# Reshaping a minibinder against a BMT5-like methyltransferase domain

The target is a 25S rRNA (uridine-N(3))-methyltransferase BMT5-like domain-containing protein from Pentapetalae. Its site is a largely helical stretch near the C-terminus, faced by a 68-residue, two-helix binder. All structures and outcomes here are computed, not measured.

Target: MGRRSKKAKWKAHYNSKQKILLVGEGNFSFSACLATAFGSATNMVATSLYSERNLRKKHGSSEANLQLLKSKGCLVLHGVNVHDMNRHPTLSQMKFDIIIFNFPHAGFFHPFKENDNKVIKRHKHLVKAFFKSAREMLDEDGEVHVTHRNDHPYKQWNLEELARESGLILKETVEFSKKDFPGYENKRGSGSKSDQTFPLKDCYTFKFSIEKNYNQLMWTLGSEVVAALKNLLSINNES

Starting binder: SELEEMKRRSRELLRDHEEVYAEVERQLDAVYARGDGAAASRREAAQLRSYMAILRFHMDYFRREIAR

Predicted structure:
Amino acid sequence: MGRRSKKAKWKAHYNSKQKILLVGEGNFSFSACLATAFGSATNMVATSLYSERNLRKKHGSSEANLQLLKSKGCLVLHGVNVHDMNRHPTLSQMKFDIIIFNFPHAGFFHPFKENDNKVIKRHKHLVKAFFKSAREMLDEDGEVHVTHRNDHPYKQWNLEELARESGLILKETVEFSKKDFPGYENKRGSGSKSDQTFPLKDCYTFKFSIEKNYNQLMWTLGSEVVAALKNLLSINNES
Amino acid sequence: SELEEMKRRSRELLRDHEEVYAEVERQLDAVYARGDGAAASRREAAQLRSYMAILRFHMDYFRREIAR
């Protein structure tokens, strides 16, 4: 059986035995951090919106991370869009224990600022599409993890409401610490000259699960209890 | 549409639970009306109260789902 010789390797709240999909990777540094800690990445699928060519142009550091991921057995997919990733030819054949989208952002919309309602609406549209697609890609007890700022105006995105529209409920909110993920570089996809790190005490990982699992359990138990008691108590309700 | 189907299923189960609860309650009342104090009657009453507790737990859940 080999039970004691096959220990899960942990990095924060992730472990090497979970089937993990990473969505919206920039330079793949978060994926690389997990793969390094696990020693093997055969249960990981790491994805980016960018084509491989465009990624190399924008993020020179991504080449080392991609080589590391591939050497540890991670499947890397390029050009993956959250709006249709559940219909991706490869991904549609898979179910995941954890789906991760760190710091989702729909891009900057010149000349409007991050607190503009039009900009927030664009970000919410992206995140809503992500939850919709991710909901269909979860294994039965799987979770969706979104790491996001909770200060103004980012709190206005109201991730819990967006997730609930896709049948996902907020289970847990944990403080995000970059210290837990050595080598992770939170890059905004465009515009900024440097990765000036925001003080991370205002960032959280929001963990969501499928609401439907509890409903299904209660419907089953309810039907079974009624049937058992009708029989036990000789309650006649048939014609 | 998914919400409406969930509510419809919950209403059906709620109605079934209410019917069974009423009969359990009737049987418990009959045990008390006999008033014989026997150990078997006390065990029967305890068991019927347990059934009512389970049914109330389920009905509370279904009522909340219908109200969503």

Each trial alters the baseline, the best design so far. Changed residues are the binder's, and their partners are the target's.

## Val20Trp

How would Val20Trp change the interaction?

Result: It is predicted to weaken it. Val20, on the first helix, rests against Leu229, Lys230 and Ile235. Tryptophan yields no reliable pose, perhaps because its ring is too bulky here.

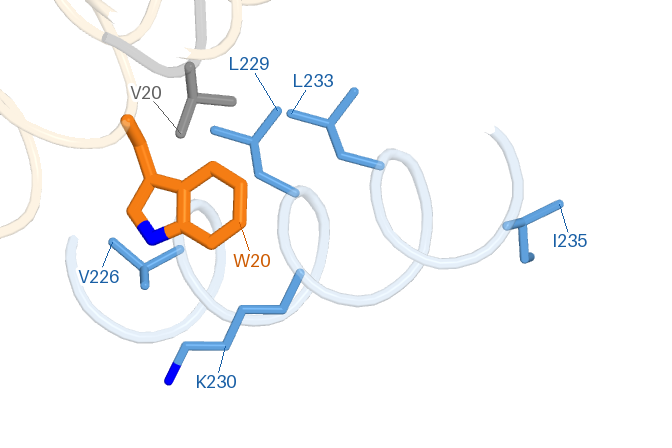
Val20Trp near Leu229, Lys230 and Ile235, with the old side chain gray, the new orange and the target blue. The close-ups each come from a single predicted structure, whose polar contacts are dashed; a bond that most other predictions lack is treated as absent in the text.

## Tyr61Leu and Phe62Leu

Do Tyr61Leu and Phe62Leu improve or spoil binding?

Result: They spoil it badly in the model. On the second helix, Tyr61 contacts Tyr214 and Met218 and hydrogen-bonds to Asn215, while Phe62 meets Met218 and Trp219. Without both rings, the binder's placement becomes uncertain; neither change can be blamed alone.

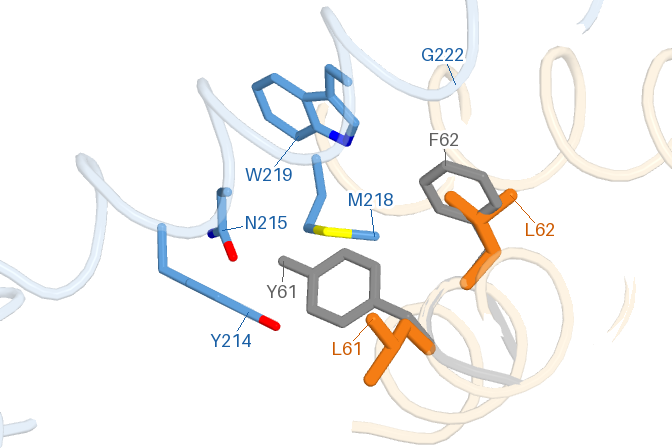
Tyr61Leu and Phe62Leu overlaid on the earlier pose, near Tyr214, Met218 and Trp219.

## Ser10Phe and His17Leu

Do Ser10Phe and His17Leu make this a weaker binder?

Result: No, a stronger one by prediction, and both enter the baseline. On the first helix, position 10 trades a hydrogen bond to Trp219 for packing against Trp219 and Asn215. Leu17 keeps histidine's contact with Val226 but leaves Gly222. Added hydrophobic burial may explain the gain, though the credit cannot be divided.

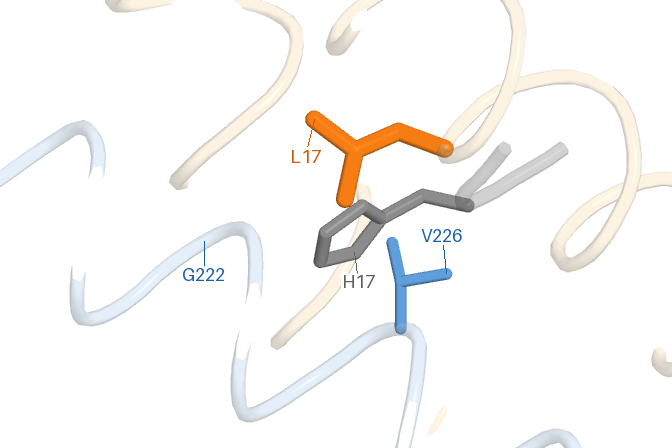
His17Leu beside Gly222 and Val226.

## Gln27Arg

Could Gln27Arg boost affinity?

Result: No, predicted binding stays level, so glutamine remains. Both side chains touch Leu233. Arginine adds a hydrogen bond to its backbone, which may be worth little where water competes at the interface's edge.

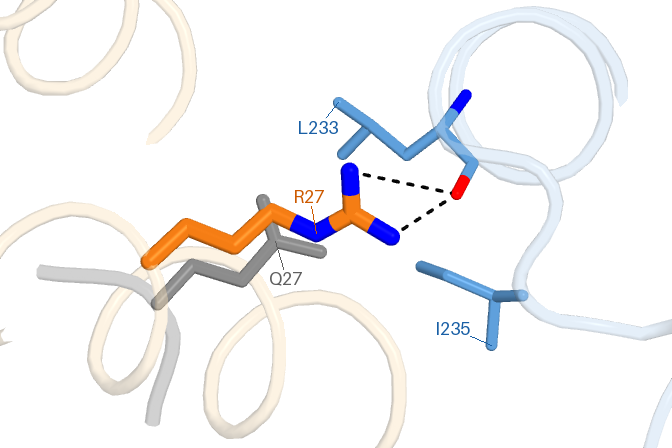
Gln27Arg near Leu233 and Ile235.

## Phe62Met

Does Phe62Met strengthen binding?

Result: No, computed binding is about the same, and phenylalanine stays. Methionine retains Met218 but loses Trp219, suggesting that a flexible hydrophobic chain can stand in for this ring.

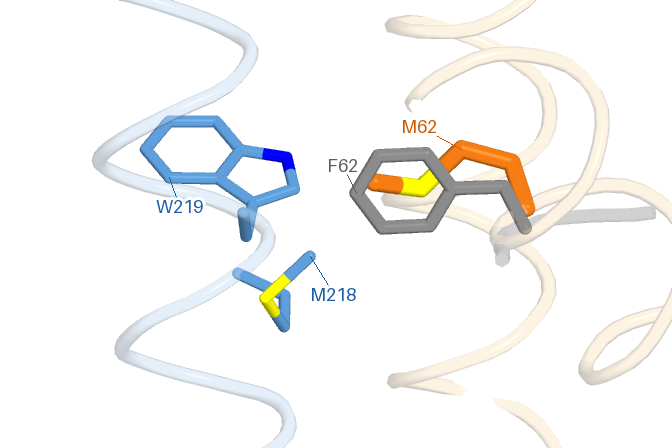
Phe62Met beside Met218 and Trp219.

## Leu17Phe

How would Leu17Phe change the interaction?

Result: Probably very little in the model, so leucine is kept. The ring reaches Gly222 as well as Val226, but the binder's Ile54 and Phe57 lose Val225 and Met218, respectively. Gains and losses may cancel.

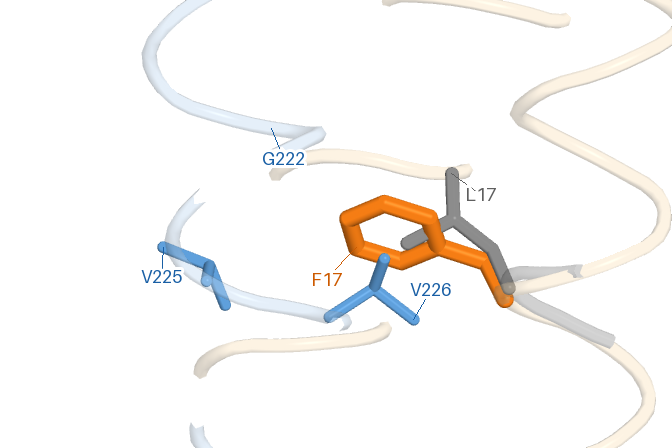
Leu17Phe near Gly222, Val225 and Val226.

## Glu2Asp

Does Glu2Asp tend to improve or spoil binding?

Result: It is predicted to do neither and is set aside. Glu2, at the first helix's tip, only grazes Lys212. The shorter aspartate has no lasting partner, but there seems little to lose.

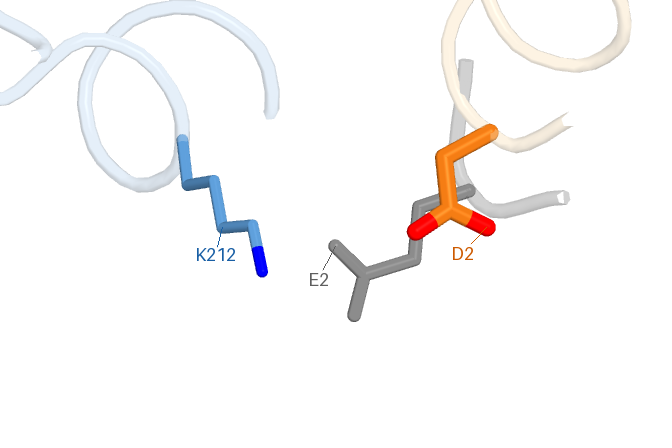
Glu2Asp near Lys212.

## Glu2Ser and Ile54Met

Do Glu2Ser and Ile54Met make this a weaker binder?

Result: No, just an equivalent one by prediction; the baseline stands. Serine gives up the faint Lys212 contact. On the second helix, methionine meets Val225 as isoleucine does, apparently preserving the hydrophobic fit.

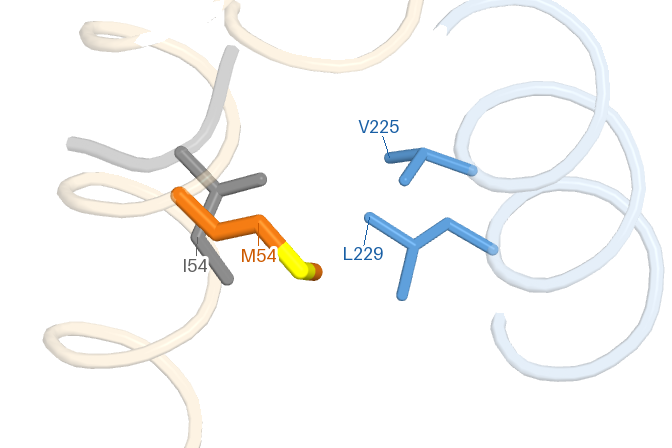
Ile54Met near Val225 and Leu229.

## Leu13Val

Could Leu13Val boost affinity?

Result: No, modelled binding holds level, and leucine stays. The smaller valine still lies against Trp219 and Gly222, so the lost contact with Ser223 seems dispensable.

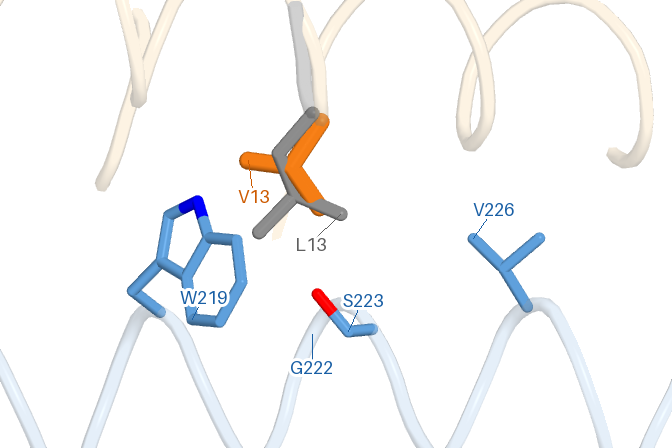
Leu13Val near Trp219, Gly222 and Ser223.

## Leu55Asp and Tyr61Trp

Do Leu55Asp and Tyr61Trp strengthen binding?

Result: No, predicted binding is far weaker, with no dependable pose. Aspartate puts a charge where Leu55 meets the hydrophobic Leu229, and tryptophan may crowd tyrosine's place by Tyr214 and Met218. Either or both could be responsible.

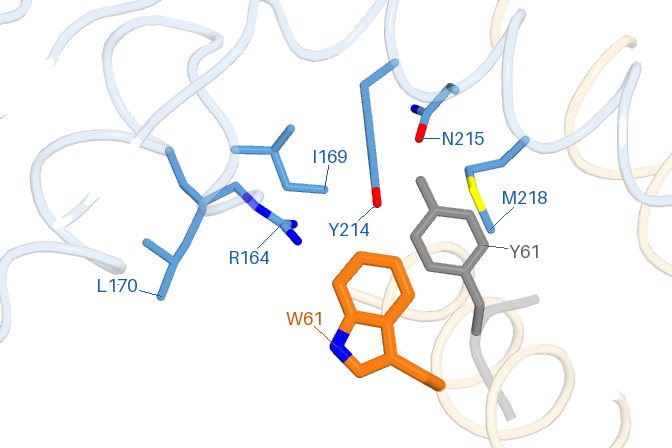
Tyr61Trp overlaid on the earlier pose, near Tyr214, Asn215 and Met218.

## Tyr61Phe

How would Tyr61Phe change the interaction?

Result: It is expected to strengthen it, and joins the baseline. Removing the hydroxyl ends the hydrogen bond to Asn215, yet the ring lies against that residue, keeps Tyr214 and Met218, and reaches Ile169. This patch seems to prefer a nonpolar ring of this size.

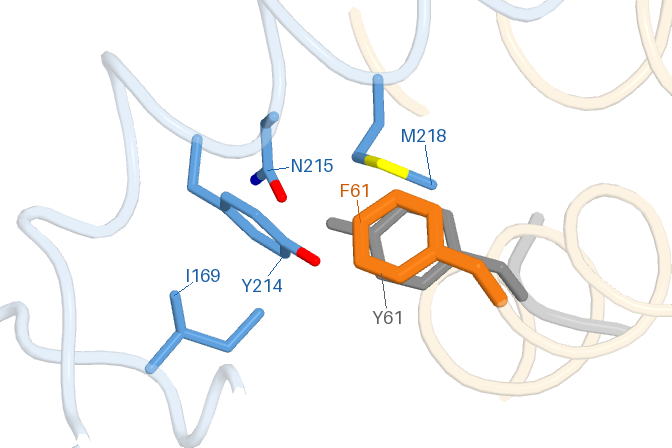
Tyr61Phe among Ile169, Tyr214, Asn215 and Met218.

## Arg68Glu

Does Arg68Glu improve or spoil binding?

Result: It spoils predicted binding severely. The terminal Arg68 forms a salt bridge with Glu211 and leans on Arg164 despite their like charges. Glutamate holds neither, perhaps repelled by Glu211. The binder's Glu65 also loses its salt bridge to Arg164, and Phe61 loses Ile169.

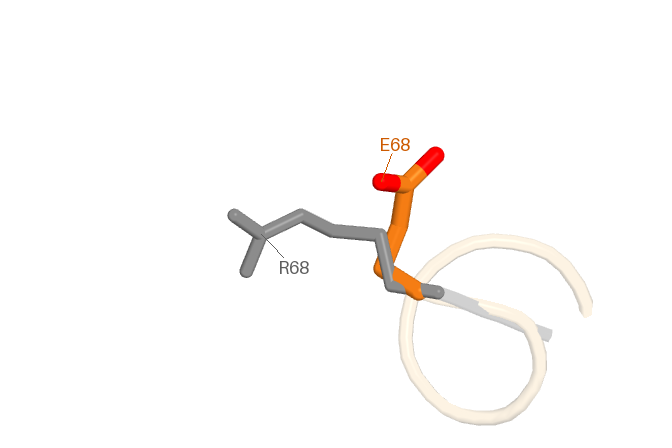
Arg68Glu with the old binder overlaid on the new pose, and no target residue close enough to draw.

## His58Phe

Does His58Phe make this a weaker binder?

Result: No, it is modelled as stronger and is carried forward. In the baseline, His58, on the second helix, touches Leu221 and Gly222. Phenylalanine adds Met218 and Val225. Glycine's lack of a side chain probably leaves a hollow whose hydrophobic rim suits phenylalanine better than polar histidine.

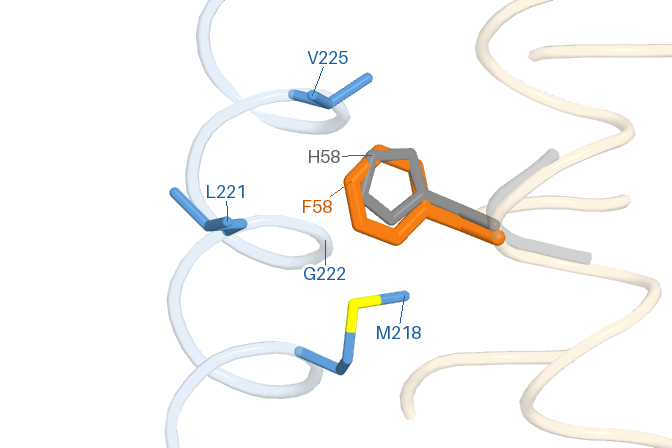
His58Phe among Met218, Leu221, Gly222 and Val225.

## Met6Leu and Phe61Val

Could Met6Leu and Phe61Val boost affinity?

Result: No, predicted binding drops sharply. Leu6 settles against Asn215, which methionine only brushes. Val61 keeps Met218 but loses Ile169 and Tyr214, and the binder's Phe58 loses Met218. The missing ring is the likelier cause, though it is not tested alone.

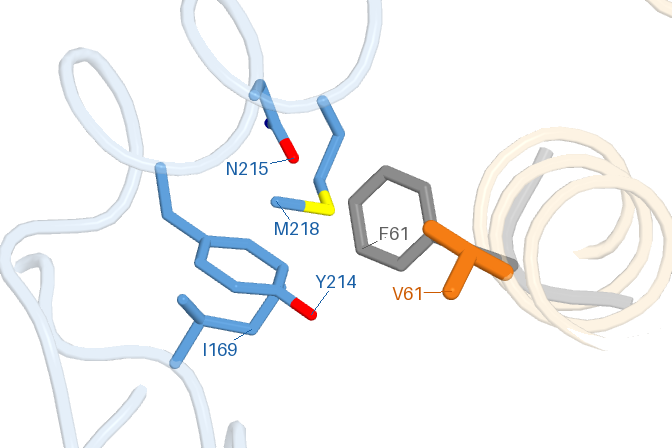
Phe61Val near Ile169, Tyr214 and Met218.

## Leu48Ile and Tyr51Val

Do Leu48Ile and Tyr51Val strengthen binding?

Result: No, computed binding is much the same, and neither is kept. On the second helix, position 48 loses a marginal contact with Leu233, while Val51 meets Leu229 as tyrosine does. Elsewhere, the binder's Asp16 gains a salt bridge to Lys230 and Ile54 loses Val225, possibly an even trade.

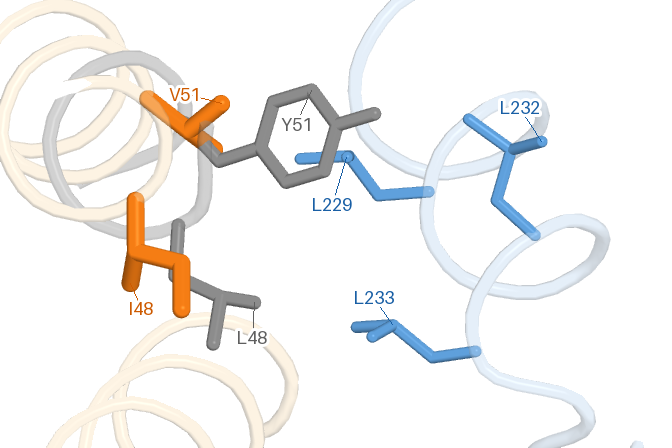
Tyr51Val and Leu48Ile near Leu229, Leu232 and Leu233.

## What this target wants

The best design carries Ser10Phe, His17Leu, His58Phe and Tyr61Phe. It is predicted to bind far better than the start, with a confidently modelled interface.

Final binder: SELEEMKRRFRELLRDLEEVYAEVERQLDAVYARGDGAAASRREAAQLRSYMAILRFFMDFFRREIAR

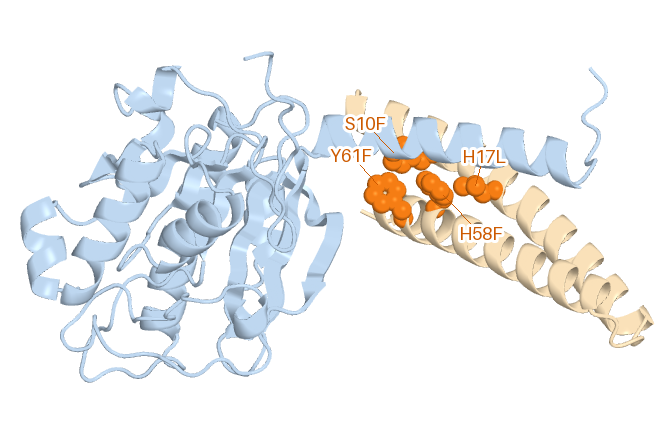
The final complex, with the target pale blue, the binder pale orange and the changed side chains as orange spheres.

The predictions favor hydrophobic cover along the target's helix. On the binder, that means phenylalanine at 58 over Leu221 and Gly222, and at 61 against Ile169, Tyr214 and Met218. Phe10 by Trp219 and Leu17 by Val226 are favored as a pair. Positions 13, 17, 51, 54 and 62 accept the other hydrophobic residues tried, while 2 and 27 seem to matter little.

The predictions also favor keeping Arg68 opposite the target's Glu211, and they count against glutamate at 68 and tryptophan at 20. Aspartate at 55, leucine at 62, and leucine, valine or tryptophan at 61 warrant caution, though each appears only within an unfavorable pair.